The target is a Rad60/SUMO-like domain-containing protein from Poaceae.

Target sequence (residues cited without a prefix): MITLKVLDNEGRRAVHTMRTSDKLQALMDAYYAKASDVTYGTGTFMFDGSVRLRGCKTPADLDLNDGDEIEFYETQVGGGRGCA

Starting antibody Fv (heavy chain H: and light chain L:, each numbered sequentially): VH: EVQLQESGPSLVKPSQTLSLTCSVTGDSITKFDWSWIRKFPGNKLEYMGYIYNDGDIYYHPSLKSRISITRDTSKNQYYLQLNSVTTEDTATYYCASNDLPVWGAGTTVTVSS VL: DIVLTQSPATLSVTPGDSVSLSCRASQSIREVLHWYQQKSHESPRLLIKYASRLESGIPSRFSGSGSGTDFTLSINSVETEDFGMYFCQQNLEEPGTFGGGTKLEIK

Here is the predicted structure of the unmutated complex.
């Protein structure tokens, strides 16, 4: 089990504990449920400024560790969402 | 700040391969998703395909048989190849970030004999 | 593919007029619709993201509204620099698609 922290540009912080084998979609869904002013599916979750989280990946897939901070912001707007 | 610039030929003959380069400065191309977009005469815009931050690629179904998108992370560049072009491929070609509000300036490619 | 239909194709106005541009999606795209301006010989410039969120650096006379299938870009008191092409774009589903554009021109 690891705990990840999601932070947005409003200073909002959401904490999510999950197995490293669980899909990151669970973290994303939990964030959207807490951020009632944010439209579901509209954001980007980024680790360390360079590692983009996709819902179909796991913390193990991306080498995420306990206490890691995930940045949330609204995605600019081009292209697709991945994980088809 | 991230900037993109397209380069390549402005004239290509029918049946040849169109090759374009997008040079990215200001950040690593492995951080974001990137696209090739074209604007036809008459102002129709079309996504041609994307290269995702991890190197995965999406091609528009109508182009899938003749398009290739690749990258070179050491040069911080990504590329478009479009095979077997016809006059219908005449357009302004843009590279763009899918995550940041930045586009290249665009390069006009004419396909003509 | 999700089709975005923009209307009108051309909108002729005098500076100072307020205008609305329409974008209609062939199926629900929720709020995942973005608006771009493109002037002659320039690349597209993002104005509005996610239907209603003004991009940083864009004048407040621009605003967006709508959800589902019907979307509107509004310009309150058009200025001379606003003339050009306006495109809507969705990226909820692959492939991302653009509307056919609306030309805003001086009357």
């Amino acid at each position: 089990m690891i705990t990840l922290k999601v932070l947005d540009n409003e200073g909002r912080r959401a904490v999510h504990t999950m197995r490293t084998s669980d899909k990151l979609q669970a973290l994303m869904d939990a964030y959207y449920a807490k951020a009632s002013d944010v439209t579901y599916g509209t954001g980007t979750f980024m680790f360390d400024g360079s590692v983009r989280l996709r819902g179909c990946k796991t913390p193990a897939d991306l080498d995420l560790n306990d206490g890691d901070e995930i940045e949330f912001y609204e995605t600019q707007v081009g292209g697709g969402r991945g994980c088809a | 700040e991230v900037q993109l610039q397209e380069s390549g030929p402005s004239l290509v003959k029918p049946s040849q391969t169109l090759s374009l380069t997008c040079s990215v400065t200001g950040d690593s191309i492995t951080k974001f998703d990137w696209s090739w977009i074209r604007k036809f005469p008459g102002n129709k815009l079309e996504y041609m395909g994307y290269i995702y931050n991890d190197g995965d690629i999406y091609y528009h179904p109508s182009l899938k048989s003749r398009i290739s998108i690749t990258r070179d992370t050491s040069k911080n560049q990504y590329y478009l190849q479009l095979n077997s072009v016809t006059t219908e491929d005449t357009a302004t070609y843009y590279c763009a970030s899918n995550d940041l509000p930045v586009w290249g300036a665009g390069t006009t490619v004419t396909v003509s004999s | 593919d999700i089709v975005l239909t923009q209307s009108p194709a051309t909108l002729s106005v005098t500076p100072g007029d307020s205008v609305s541009l329409s974008c209609r999606a062939s199926q629900s795209i929720r709020e995942v619709l973005h608006w771009y301006q493109q002037k002659s010989h320039e690349s597209p410039r993002l104005l509005i993201k996610y239907a209603s969120r003004l991009e940083s650096g864009i004048p407040s006379r621009f605003s967006g509204s709508g959800s589902g299938t019907d979307f509107t870009l509004s310009i309150n008191s058009v200025e001379t620099e606003d003339f050009g092409m306006y495109f809507c774009q969705q990226n909820l589903e692959e492939p991302g698609t653009f509307g056919g554009g609306t030309k805003l021109e001086i009357k």

All structures and binding effects are predictions rather than measurements and may be mistaken.

## Design 1: H:K31→R

H:K31, in CDR-H1, rests against G49 and S50. The predicted consequence of H:K31→R is weaker binding than for the starting Fv, which remains the reference. The variant has no reliable pose, so why this charge-preserving substitution costs anything is unclear.

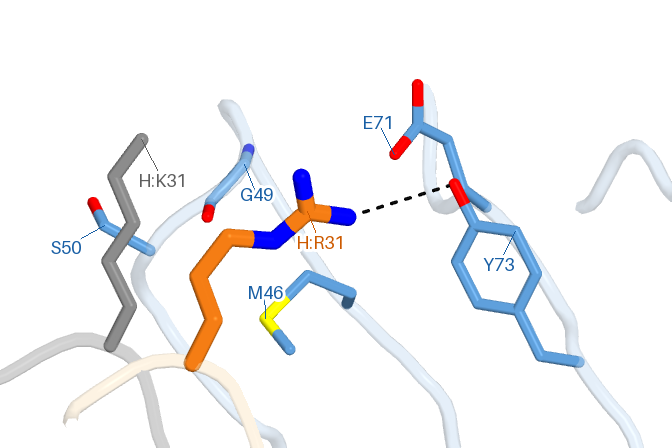
H:K31→R near target G49, S50, E71 and Y73, with the old side chain gray, the new one orange and the target blue. In every panel, a dashed line is a polar contact in that particular model; some don't hold up in repeat predictions, and the text doesn't count them.

## Design 2: H:D99→T, L:N91→K, L:L92→H

H:D99 (CDR-H3) forms a salt bridge with R52 and a backbone hydrogen bond with Q76. In CDR-L3, L:N91 hydrogen-bonds to V77, G78 and R81, while L:L92 grazes R81. Carrying all three substitutions, the binder is predicted to bind worse than the reference. Its placement is uncertain, and the individual effects cannot be separated.

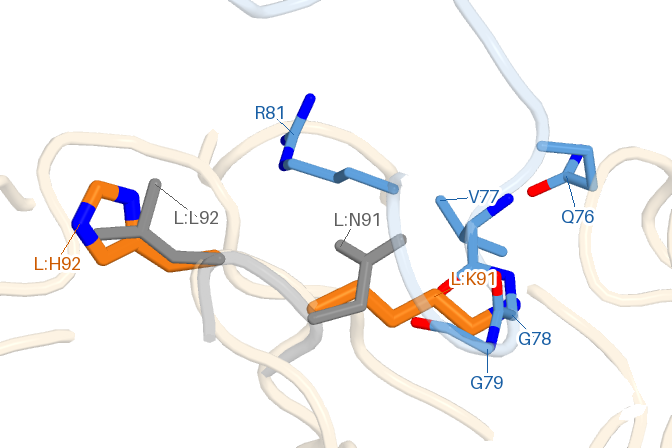
L:N91→K and L:L92→H, overlaid on the earlier pose, near V77, G78 and R81.

## Design 3: H:Y50→A

H:Y50, in CDR-H2, lies against G79 and G80. The computed binding call for H:Y50→A is a loss. No dependable pose emerges, but alanine probably lacks the broad face that a ring offers to exposed glycine backbone.

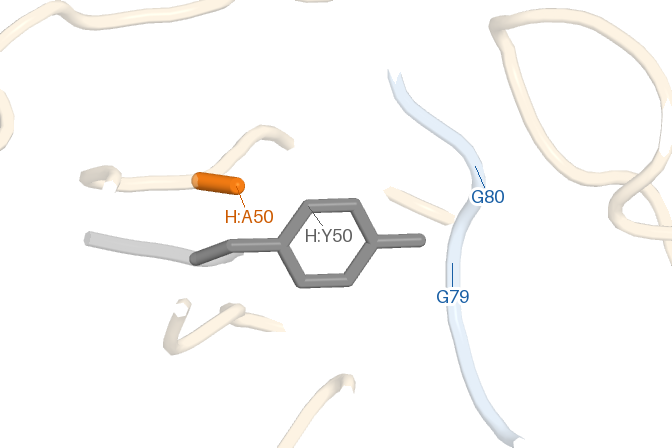
H:Y50→A beside G79 and G80.

## Design 4: H:Y50→R

Arginine now replaces the same ring over G79 and G80. After H:Y50→R, the predicted affinity is lower, again without a settled pose. Together with the alanine result, this suggests that shape matters here and length alone does not suffice.

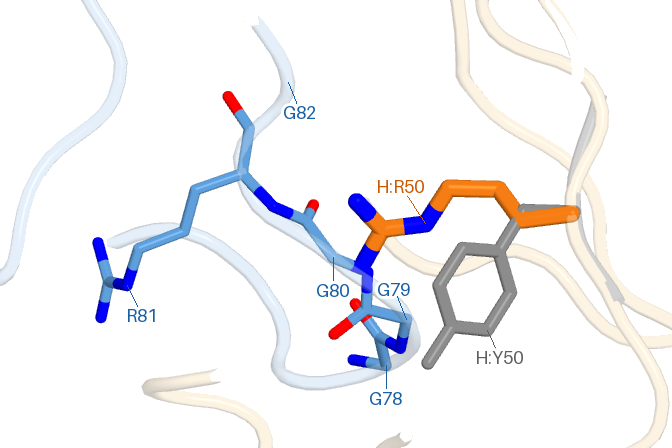
H:Y50→R, overlaid on the earlier pose, along G78 to G82.

## Design 5: L:Y50→R

L:Y50, in CDR-L2, contacts T42 and hydrogen-bonds to the backbone of T42 and T75. L:Y50→R is predicted to leave binding about the same, and the reference stays. The arginine hydrogen-bonds to T39 and T42 and forms a salt bridge with E74, while heavy-chain pairing with R54 rearranges. The gains and losses apparently balance.

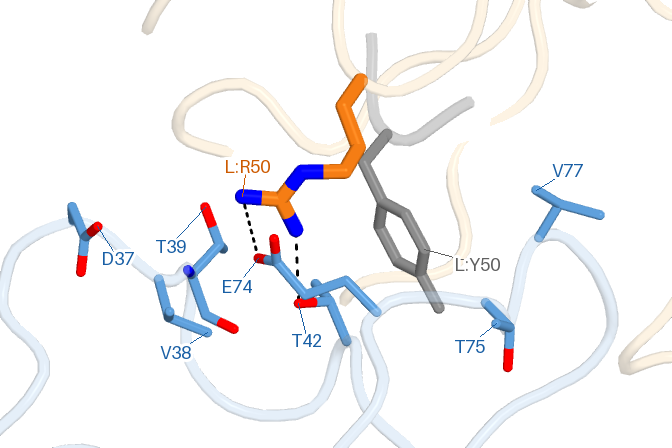
L:Y50→R among T39, T42, E74 and T75.

## Design 6: H:D99→Q

H:D99 pairs with R52 and bonds to the Q76 backbone. Carrying H:D99→Q, the binder is predicted to bind better and becomes the reference. The pose shifts: H:Q99 lies against Y73, H:K31 reaches E71 and Y73, and H:Y47 moves from G79 to V77. Giving up the salt bridge for a longer, neutral side chain may allow a better overall fit.

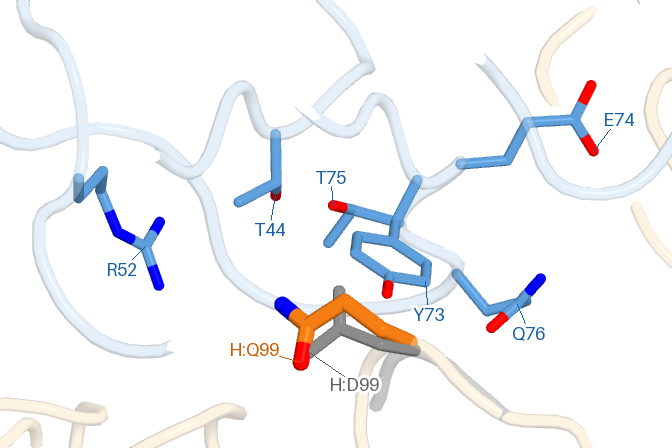
H:D99→Q near R52, Y73 and Q76, with the old binder overlaid on the new pose.

## Design 7: H:N98→T

H:N98, in CDR-H3, now shares a backbone hydrogen bond with Q76 and both touches and hydrogen-bonds to V77. The predicted call for H:N98→T is a loss. The pose is unresolved; branching next to the main chain may disturb the close backbone pairing.

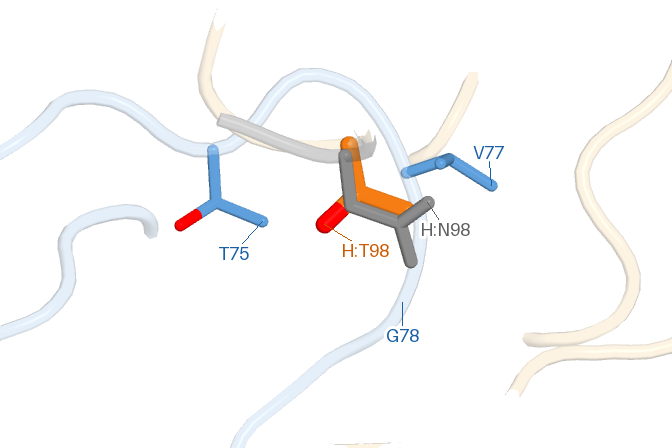
H:N98→T, overlaid on the earlier pose, near T75, V77 and G78.

## Design 8: L:H34→Y

L:H34, in CDR-L1, sits against Q76. After L:H34→Y, the computed affinity is higher, and this design becomes the reference. Tyrosine keeps the Q76 contact and adds a hydrogen bond to the T75 backbone, probably through its longer reach. CDR-H3 also gains hydrogen bonds to T75 and Q76, although H:K31 loses its bond to Y73.

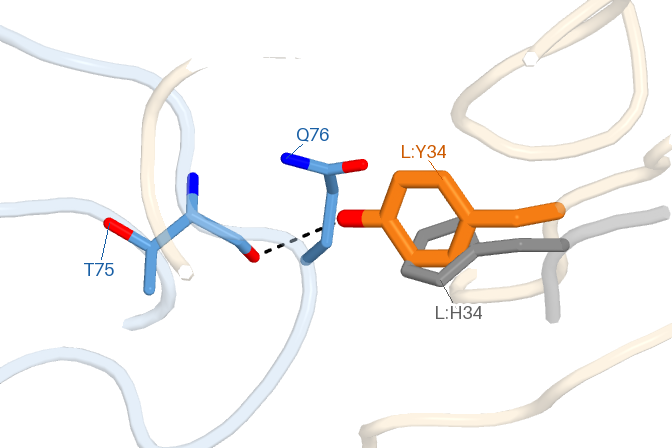
L:H34→Y beside T75 and Q76.

## Design 9: H:N53→H, H:D54→E, L:E31→H

In CDR-H2, H:N53 touches M46 and hydrogen-bonds to S50 and R52, and H:D54 pairs with R54 and R81. L:E31 (CDR-L1) hydrogen-bonds to T39. The modelled consequence is much weaker binding. H:E54 keeps its salt bridges, but H:H53 loses the M46 contact and the R52 hydrogen bond, and L:H31 only brushes T39. The histidines are plausible causes, though neither is tested alone.

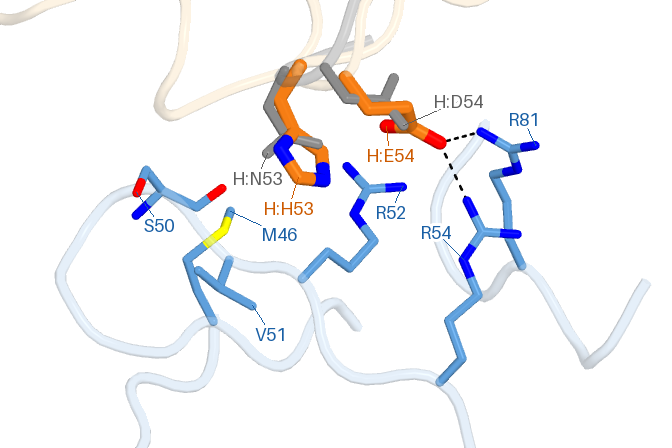
H:N53→H and H:D54→E near M46, S50, R52, R54 and R81.

## Design 10: H:F32→L, L:V32→I, L:R53→K

H:F32 contacts Y73, and L:V32 contacts T39 and T42. L:R53 (CDR-L2) pairs with E10, D37 and E74 but lies near the positive R12. With these substitutions, the binder is expected to bind better and becomes the reference. H:L32 retains Y73 and L:I32 retains T42. L:K53 keeps the salt bridges without approaching R12, which may relieve repulsion, but no substitution can be credited individually.

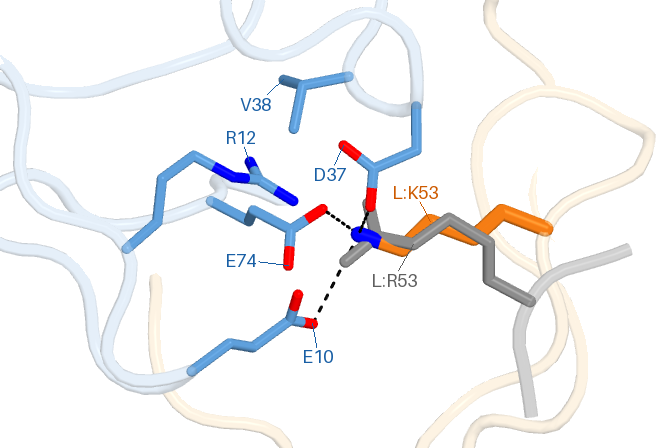
L:R53→K among E10, R12, D37 and E74.

## Design 11: H:Y52→D

H:Y52, in CDR-H2, lies against R81. The computed call for H:Y52→D is a large loss. Aspartate scarcely reaches R81, and H:D54 and H:D56 lose their salt bridges to it. The ring may hold the arginine in place for these neighbors.

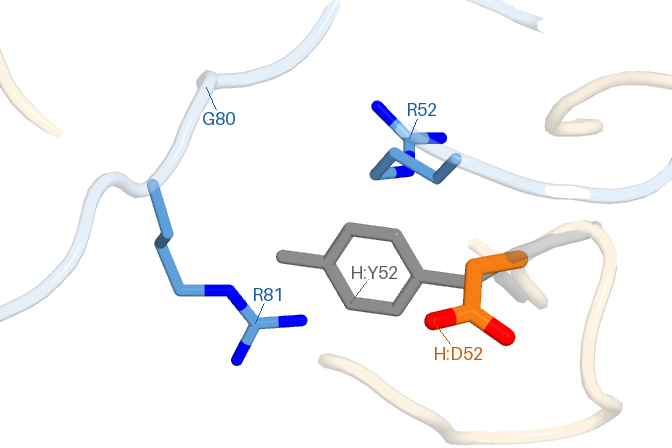
H:Y52→D near R52, G80 and R81.

## Design 12: L:K49→N

The framework residue L:K49 lies against E74 and forms a salt bridge with it. After L:K49→N, the predicted affinity is far lower. Asparagine hydrogen-bonds to T75 instead, and the pose shifts, separating H:L32 from Y73 and H:Y47 from V77. The charge pair probably anchors the binder's position.

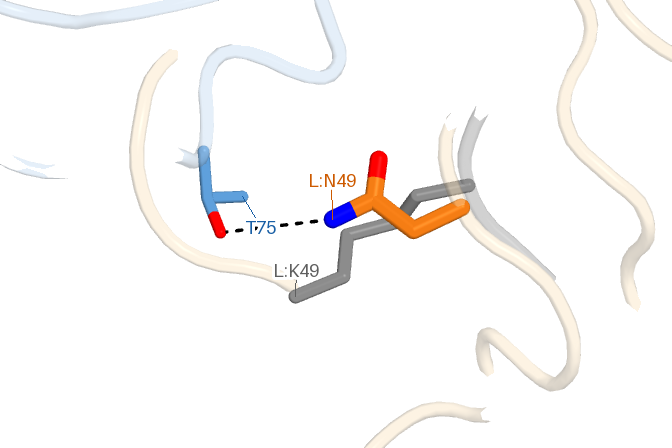
L:K49→N near T75, with the old binder overlaid on the new pose.

## Design 13: H:T30→R, H:N98→F, L:E94→D

H:T30 skims G49 and S50, L:E94 skims G78, and H:N98 bonds to Q76 and touches V77. The predicted consequence is greatly weakened binding, with no trustworthy pose. A bulky ring at the closely engaged H:98 is a plausible but unisolated cause.

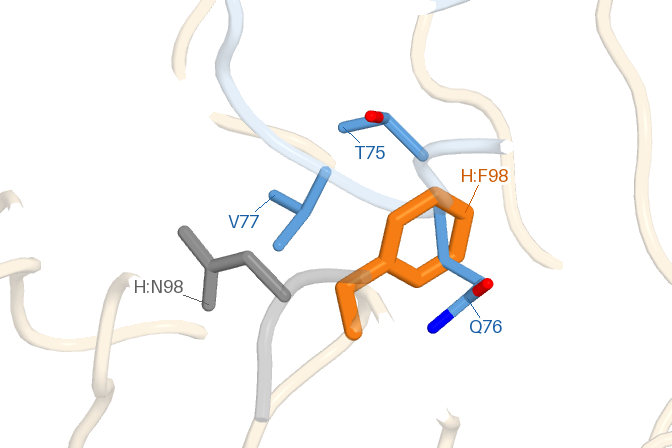
H:N98→F, overlaid on the earlier pose, near T75, Q76 and V77.

## Design 14: H:Y52→V

Valine replaces the H:Y52 ring that meets R81. Carrying H:Y52→V, the binder is predicted to bind far worse than the reference. It cannot be placed reliably, but a small hydrophobic group seems unable to stand in for the ring.

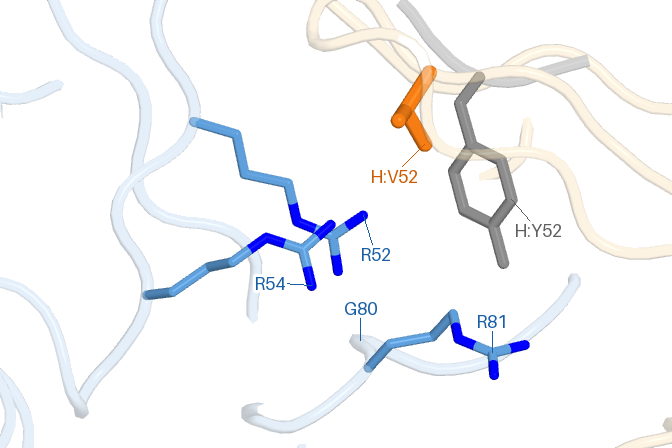
H:Y52→V near R52, R54, G80 and R81.

## Design 15: H:K31→R, H:Y52→F, H:N98→D

H:K31 touches G49, H:Y52 touches R81, and H:N98 engages Q76 and V77. The computed call for the combination is a large loss, with an uncertain pose. H:K31→R was already unfavorable alone in the starting Fv, and the contribution of each substitution here is unknown.

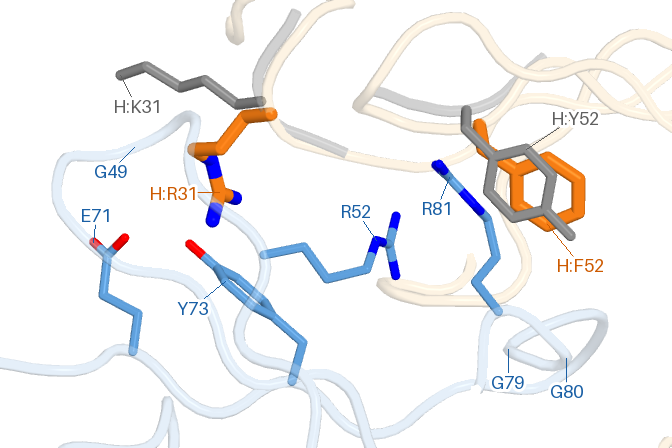
H:Y52→F and H:K31→R, overlaid on the earlier pose, near G49, Y73 and R81.

## Design 16: H:Y52→L

Leucine takes the place of H:Y52 beside R81. After H:Y52→L, the modelled affinity is much lower. The leucine makes only marginal contact with R52, G79 and G80, and H:D54 switches from R81 to R54. R81 appears to need a flat aromatic face rather than aliphatic bulk.

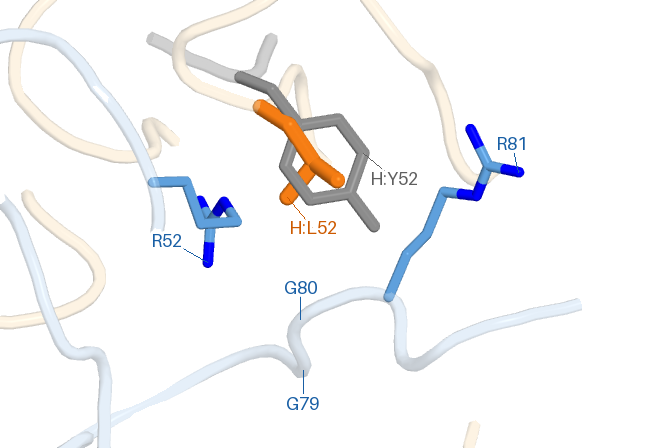
H:Y52→L near R52, G79, G80 and R81.

## Design 17: H:Y52→F, H:Q99→E, L:Y34→H

H:Y52 contacts R81, H:Q99 hydrogen-bonds to T44 and touches Y73 and T75, and L:Y34 engages T75 and Q76. The predicted consequence is far weaker binding. In a shifted pose, H:F52 meets R54 and G82, H:E99 pairs with R52, and L:H34 just grazes V77. Restoring an acid at H:99 and histidine at L:34 probably undoes the earlier gains, so the effect of phenylalanine remains unknown.

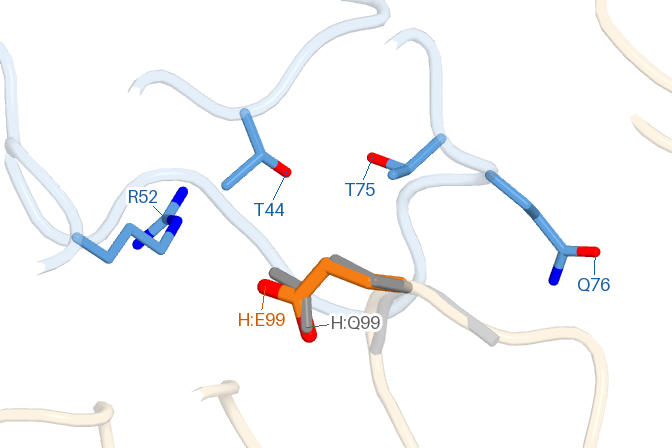
H:Q99→E near T44, R52, T75 and Q76, with the old binder overlaid on the new pose.

## Final design and target preferences

Design 10 is the best overall, with a confidently modelled interface and much stronger predicted binding than the starting Fv. It carries H:F32→L, H:D99→Q, L:V32→I, L:H34→Y and L:R53→K.

Final sequence: VH: EVQLQESGPSLVKPSQTLSLTCSVTGDSITKLDWSWIRKFPGNKLEYMGYIYNDGDIYYHPSLKSRISITRDTSKNQYYLQLNSVTTEDTATYYCASNQLPVWGAGTTVTVSS VL: DIVLTQSPATLSVTPGDSVSLSCRASQSIREILYWYQQKSHESPRLLIKYASKLESGIPSRFSGSGSGTDFTLSINSVETEDFGMYFCQQNLEEPGTFGGGTKLEIK

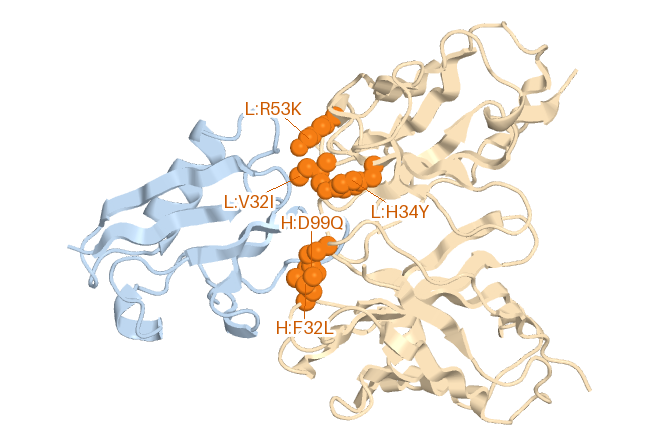
The final complex, with the target pale blue, the binder pale orange and side chains that differ from the start as orange spheres.

The predictions favor a close fit along target residues Y73 to G78, with neutral glutamine at H:99, tyrosine at L:34, asparagine at H:98 and, judging from the starting pose, tyrosine at H:50. Charged partners flank this stretch. The acidic E10, D37 and E74 are met by lysines at L:49 and L:53, while R81 is best served by tyrosine at H:52 supported by H:D54 and H:D56.

The predictions disfavor non-aromatic residues at H:50 and H:52, an acid at H:99, threonine at H:98, arginine at H:31 and loss of the L:K49 charge. A salt bridge is no guarantee of a predicted gain: adding one at L:50 changes little, and giving one up at H:99 accompanies an improvement.